A binder at this site has to satisfy a largely polar surface, where acidic side chains, amides and exposed backbone lie among a few hydrophobic groups. Polar groups give up water when covered, so the binder must offer them well-placed partners in return. The target is a translation initiation factor from Bacteroidota, possibly just one domain of it, and the binder is a 116-residue nanobody. All structures and binding effects here are computed, and experiments would be needed to confirm them.

Target sequence: MKKKKRITIYTDEPEYNQENEAQDLSPAEQNLFVCLDKKNRGGKVVTLVQRFVGSDEEIESLCKSLKQFCGVGGSVKDQEIIIQGDQRDKISTFLTKKKYPHKVR

Starting nanobody: EVQLVESGGGQVETGGSLRLSCQASGSTFSNLIFAWFRQRPGKEREFVATIDYSESFTTYGSSVKGRFTISRDNAKSTVYLQMNSLKPEDTAVYYCYAQGLGLRSWGQGTQVTVSS

Numbering runs sequentially along each chain and follows no antibody scheme. In the starting model, the nanobody's CDR3 lies against target Gln50 and the stretch from Asp78 to Glu80, and also reaches Phe33, Asp37, Arg51 and Arg105. CDR1 meets target Arg51 and Val53, while CDR2 covers Leu25, Glu29, Asn31, Val53 and Gly54. Every replacement is in the nanobody. Each mutant is built on and compared with the incumbent, the best design up to that point.

Basically, Ser54Gln together with Arg104Asn pushes predicted binding far downward. In the incumbent, CDR2 Ser54 has no lasting contact with the target, whereas CDR3 Arg104 forms salt bridges with target Asp37 and Glu80. The mutant cannot be placed reliably, so its new contacts are unknown. A short, neutral asparagine is a plausible liability between two carboxylates, but the pair of replacements cannot be judged separately.

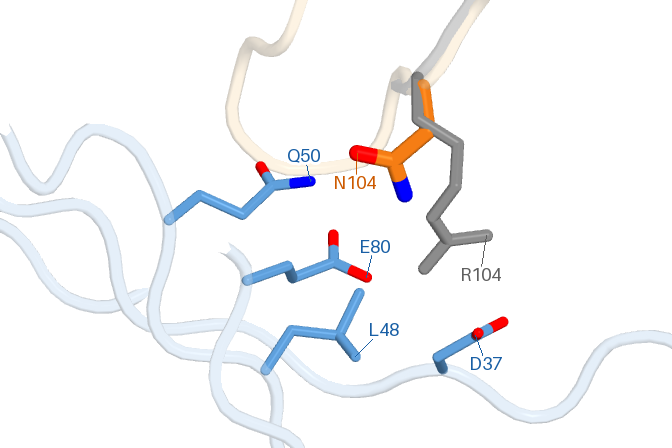
Arg104Asn, overlaid on the incumbent's pose near target Asp37 and Glu80, with the old side chain gray, the new one orange and target residues blue. The close-ups each come from a single predicted structure, whose polar contacts are dashed; the text follows the consensus of the predictions, so the two can differ.

Under Gln99Lys, modelled binding to the target is much worse, and no dependable pose emerges. Gln99 in CDR3 rests against target Gln50 and hydrogen-bonds to the backbone of Arg51, Asp78 and Gln79. Its amide can both donate and accept hydrogen bonds, while lysine's longer side chain can only donate. The nearby acids apparently do not make up for that mismatch.

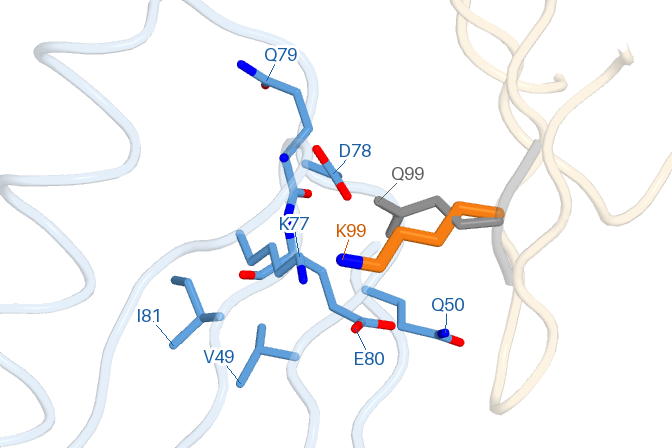
Gln99Lys, overlaid on the incumbent's pose, with target Gln50, Asp78, Gln79 and Glu80.

Predicted engagement of the target by the Phe57Tyr variant wanes sharply. Phe57 in CDR2 lies against target Leu25 and the helix residue Glu29, but the mutant's position is too uncertain to read. The added hydroxyl may crowd the rigid ring's seat or be buried without a partner, though no contact establishes either.

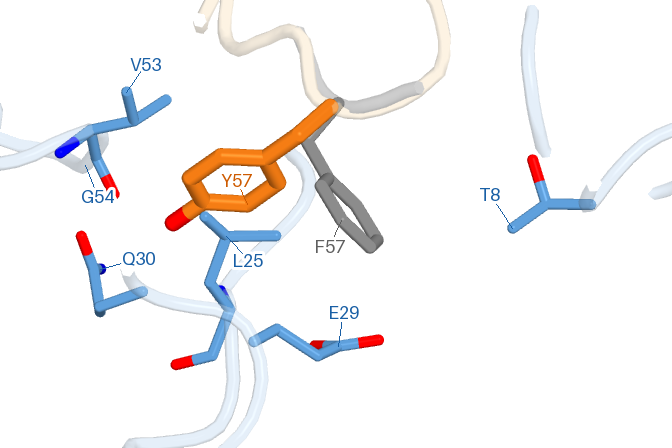
Phe57Tyr, overlaid on the incumbent's pose, with target Leu25, Glu29 and Val53.

Tried Gly102Ser; binding to the target drops steeply, per model. Gly102 in CDR3 hydrogen-bonds through its backbone to target Gln50, and the serine version yields no trustworthy complex. Serine has the same backbone groups, so the likelier difficulty is a lack of room or a loop conformation that suits only glycine.

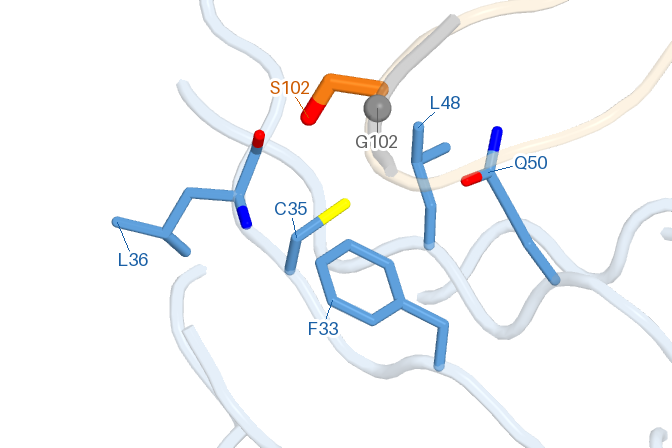
Gly102Ser, overlaid on the incumbent's pose, with target Phe33, Cys35, Leu48 and Gln50.

The Gly100Ala variant is one to drop, as it is predicted to bind far worse. Gly100 only grazes target Gln50 and Arg51, yet adding a methyl group leaves the binding mode unresolved. So slight a contact does not explain the loss. This glycine may let CDR3 bend in the way its neighbors need for their hydrogen bonds.

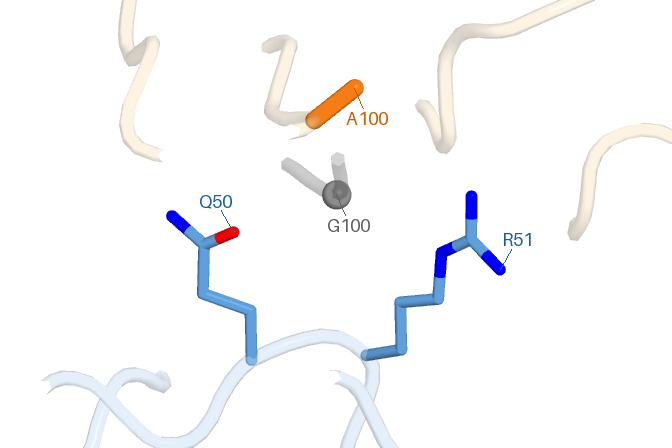
Gly100Ala beside target Gln50 and Arg51.

Basically, Thr59Phe pushes predicted binding upward. Thr59 in CDR2 touches only target Gly54, whereas phenylalanine spreads over Gln23, Gly54 and Ser55. Framework Phe37 of the nanobody also comes to rest on target Gln79. Glycine and serine leave the loop backbone accessible, and a broad, flat ring probably covers it better than threonine can. This mutant becomes the incumbent, carrying Phe59 forward.

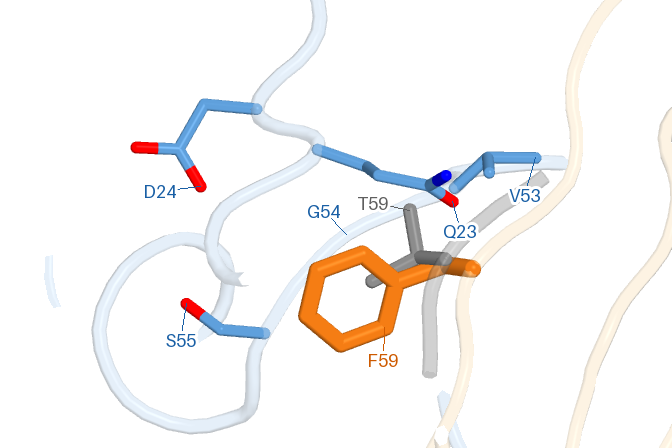
Thr59Phe with target Gln23, Gly54 and Ser55.

Under Leu103Thr, computed binding to the target is far worse, with no well-defined pose. Leu103 in CDR3 contacts target Gln50 through a backbone hydrogen bond, which threonine could in principle keep. The leucine side chain may instead matter by supporting the loop, something a smaller, polar residue would do less well.

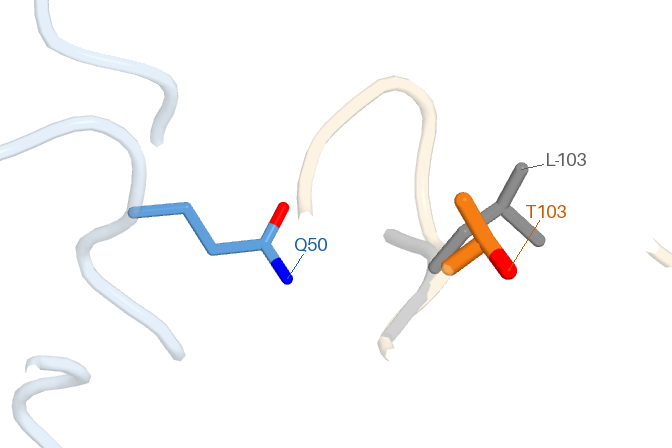
Leu103Thr, overlaid on the incumbent's pose, beside target Gln50.

Engagement of the target by the Phe59Gln variant is predicted to wane greatly. The ring that covers target Gln23, Gly54 and Ser55 is gone, and the model cannot settle on a complex. Glutamine has reach but is flexible and polar, which suggests that this patch rewards a flat packing face more than extra hydrogen-bonding groups.

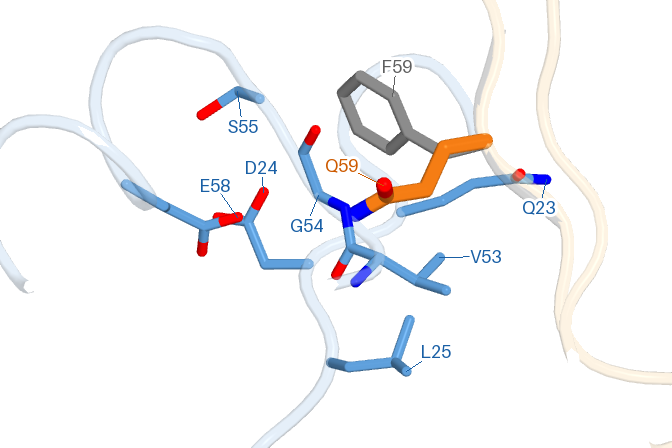
Phe59Gln, overlaid on the incumbent's pose, with target Gln23, Gly54 and Ser55.

Tried Arg104Ile; binding to the target falls a long way, per model, and the pose becomes uncertain. Isoleucine cannot reproduce arginine's salt bridges with target Asp37 and Glu80, and would offer those acids only hydrocarbon. Here position 104 changes alone, so losing the arginine is enough for a large predicted penalty.

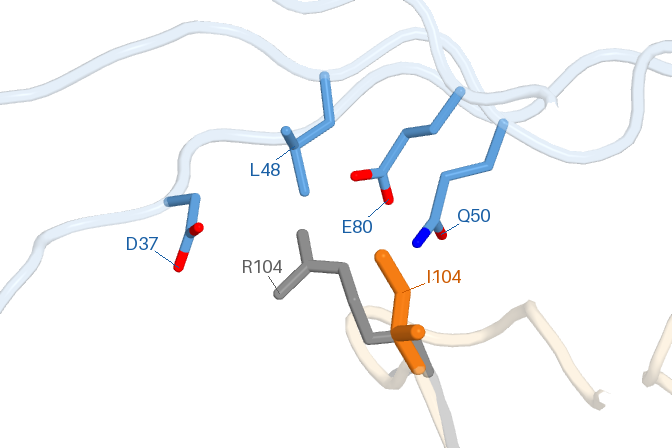
Arg104Ile, overlaid on the incumbent's pose, with target Asp37, Leu48 and Glu80.

The Gln99His variant is a discard, expected to bind the target much worse. Glutamine's hydrogen bonds to the backbone of target Arg51, Asp78 and Gln79 give way to glancing contacts with Gln50, Arg51, Gln79 and Glu80. Nanobody Tyr97 trades its bond to the Asp78 backbone for one to Glu80, and nanobody Phe37 leaves Gln79. Histidine can donate and accept, but its ring seems to hold those groups in the wrong places. Taken with lysine, this points to a need for glutamine's particular geometry.

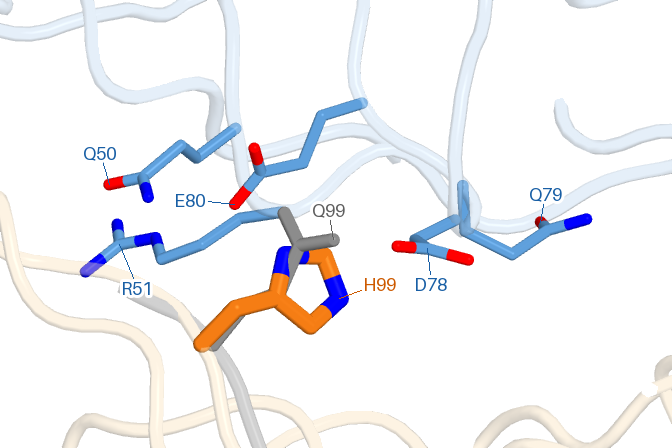
Gln99His with target Gln50, Arg51, Asp78, Gln79 and Glu80.

Basically, Leu103Ser pushes modelled binding far downward. With no credible pose, the fate of the backbone bond to target Gln50 is unknown. Serine lacks threonine's branching and still fares badly, so branching alone is an unlikely explanation. Both remove leucine's hydrophobic bulk, consistent with a role in shaping CDR3.

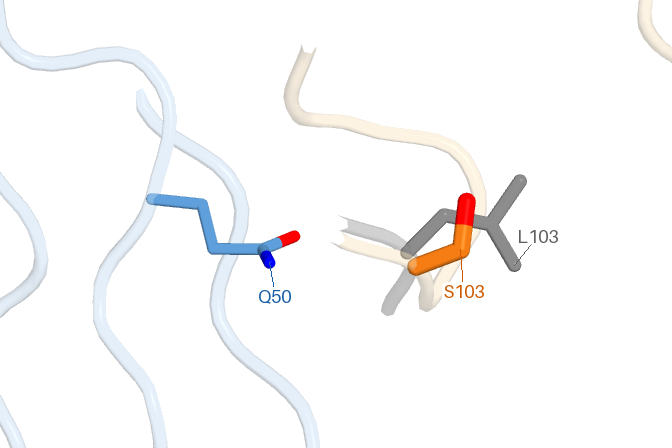
Leu103Ser, overlaid on the incumbent's pose, beside target Gln50.

Under Arg104Tyr, predicted binding to the target is much worse, and the nanobody has no clear placement. Tyrosine is long and can donate a hydrogen bond, but a neutral hydroxyl is a poor substitute for a charged guanidinium shared between target Asp37 and Glu80. Size and polarity without charge appear insufficient.

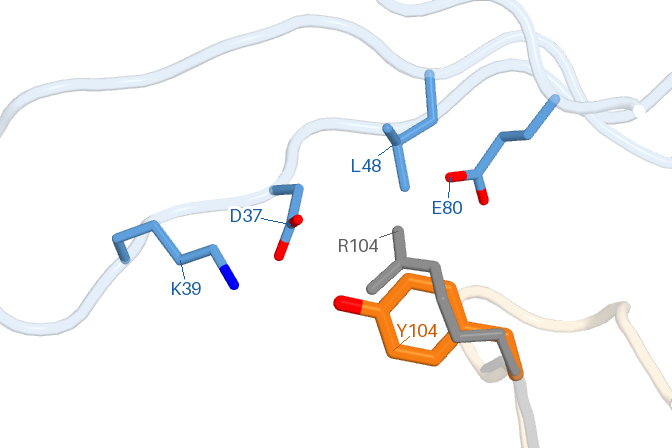
Arg104Tyr, overlaid on the incumbent's pose, with target Asp37, Lys39, Leu48 and Glu80.

Computed engagement of the target by the Phe57Lys variant intensifies. Lysine packs against target Leu25 and Glu29 just as phenylalanine does, and nanobody Gly100 gains a backbone hydrogen bond to target Gln50. Lysine's methylenes can supply nonpolar contact while its positive tip complements the glutamate, although no salt bridge appears in this model. Unlike tyrosine, it can also bend to keep its polar end in water. The mutant takes over as incumbent, with both Lys57 and Phe59.

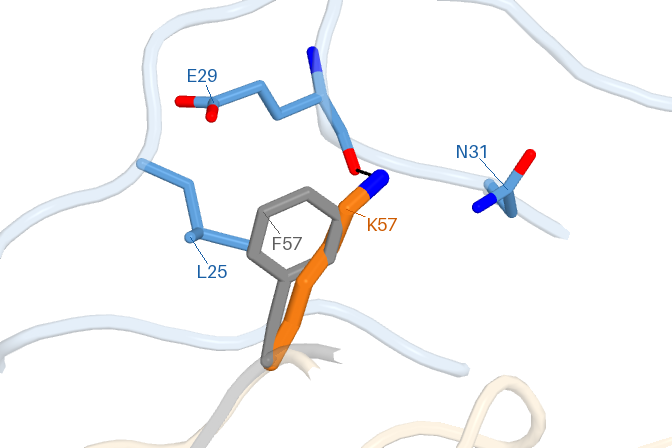
Phe57Lys with target Leu25, Glu29 and Asn31.

Tried Tyr97Ile; binding to the target drops heavily, per model. Tyr97 in CDR3 leans on target Asp78 and hydrogen-bonds to its backbone. Isoleucine keeps some packing but cannot make the bond, and nanobody Tyr53, over in CDR2, loses contact with target Arg51. The missing bond probably contributes, and the remote change hints at a small shift of the whole binder.

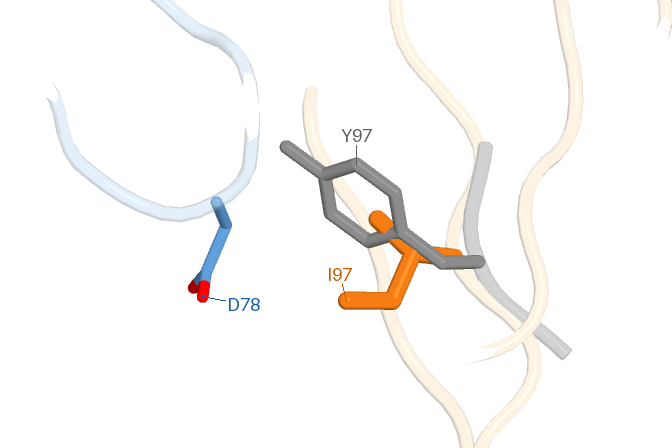
Tyr97Ile beside target Asp78.

The Arg104Gly variant goes out, with far worse predicted binding and no stable placement. In the incumbent, Arg104 sits close to the like-charged target Arg41 as well as pairing with Asp37 and Glu80. Glycine would relieve that repulsion but forfeit the salt bridges and loosen the loop. As every replacement tried here fares badly, the attraction to the acids seems to outweigh the repulsion.

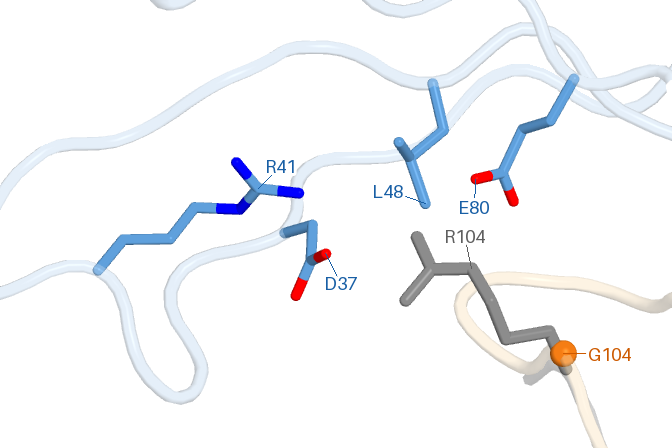
Arg104Gly, overlaid on the incumbent's pose, with target Asp37, Arg41 and Glu80.

Basically, Tyr97Phe pushes predicted binding downward. The ring still lies on target Asp78, but the hydrogen bond to its backbone disappears with the hydroxyl. Nanobody Phe37 also loses target Gln79, and nanobody Arg104 loses its salt bridge to Asp37. The hydroxyl therefore seems to help align neighboring contacts, while the ring alone fares less badly than isoleucine.

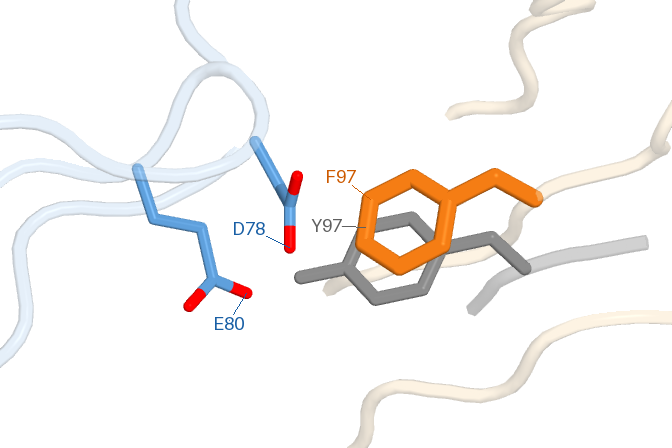
Tyr97Phe with target Asp78 and Glu80.

Under Phe59Thr, binding to the target is computed to be far worse. Restoring the original threonine shrinks the contact from target Gln23, Gly54 and Ser55 to Gly54 alone. The reversal shows that the predicted benefit of the ring persists with Lys57 in place, and supports broad coverage of this patch as the reason.

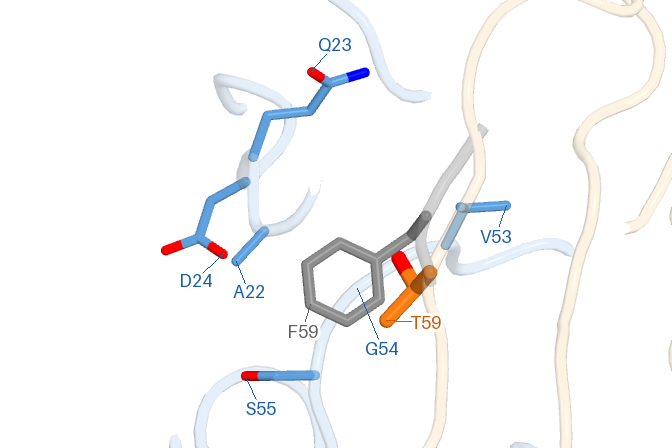
Phe59Thr with target Gln23, Gly54 and Ser55.

Modelled engagement of the target by the Tyr97Asn variant wanes. Asparagine keeps none of tyrosine's steady contact with target Asp78, and nanobody Gln99 also loses its bond to the Asp78 backbone. The amide is presumably too short to reach. All the substitutes at this position lack tyrosine's hydrogen bond, but the contacts do not explain why asparagine costs less than isoleucine.

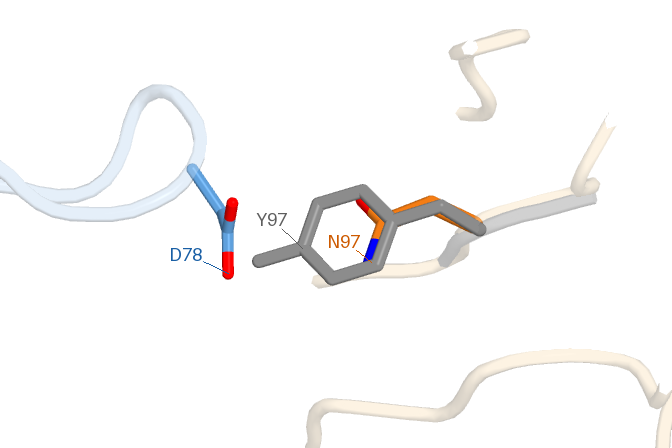
Tyr97Asn beside target Asp78.

Tried Tyr53Asp together with Glu55Gly; binding to the target rises, per model. In CDR2, the incumbent's Tyr53 packs against target Asn31 and Arg51, whereas aspartate hydrogen-bonds to that asparagine. Position 55 makes no persistent contact as either residue. Elsewhere, nanobody Thr50 gains packing on target Gln79, and nanobody Tyr60 on Gln23. A compact acceptor may suit the asparagine, and glycine may let the loop settle, but neither replacement is tested alone. Both are carried forward.

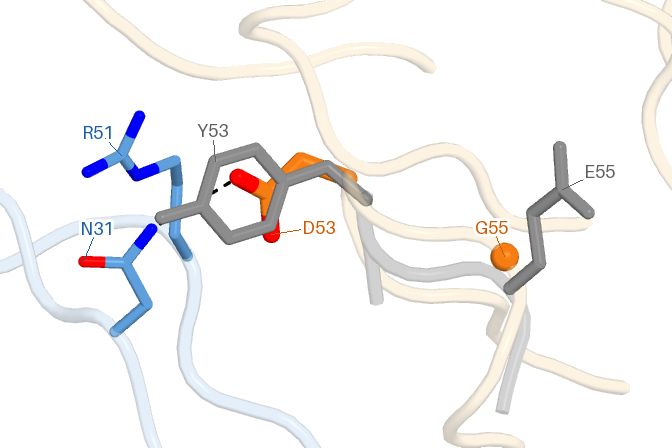
Tyr53Asp and Glu55Gly, with target Asn31 and Arg51.

That mutant is the best design overall. It differs from the start by Tyr53Asp, Glu55Gly, Phe57Lys and Thr59Phe, all in CDR2, and is predicted to bind far better, with a confidently modelled interface. In this complex, nanobody Lys57 does form a salt bridge with target Glu29. Nanobody Thr50 and the backbone of Tyr60 hydrogen-bond to target Gln79 and Gln23, respectively.

Final nanobody: EVQLVESGGGQVETGGSLRLSCQASGSTFSNLIFAWFRQRPGKEREFVATIDDSGSKTFYGSSVKGRFTISRDNAKSTVYLQMNSLKPEDTAVYYCYAQGLGLRSWGQGTQVTVSS

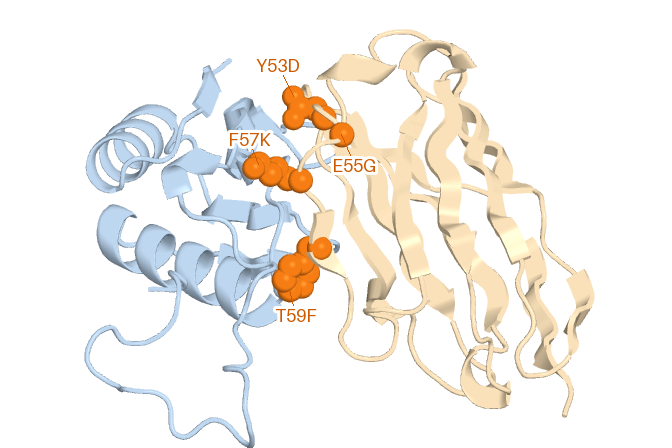
The whole final complex, with the target pale blue, the nanobody pale orange and side chains that differ from the start as orange spheres.

The predictions favor a binder that keeps the polar fit of CDR3 intact. That means Gln99 for the backbone of target Arg51, Asp78 and Gln79, Tyr97 with its hydroxyl for the Asp78 backbone, and Arg104 for the acids Asp37 and Glu80. Between them, the backbone of nanobody residues 101 to 103 bonds to target Gln50, and Leu101 covers target Phe33. Best avoided are side chains at glycines 100 and 102, small polar residues at 103, neutral residues at 104, and even similar-looking substitutes at 97 and 99.

In CDR2, the predictions favor a flat aromatic ring at 59 over target Gln23, Gly54 and Ser55, rather than threonine or glutamine. At 57 they prefer flexible, positive lysine beside target Leu25 and Glu29, and disfavor tyrosine. Asp53, facing target Asn31, and Gly55 are supported only as a pair.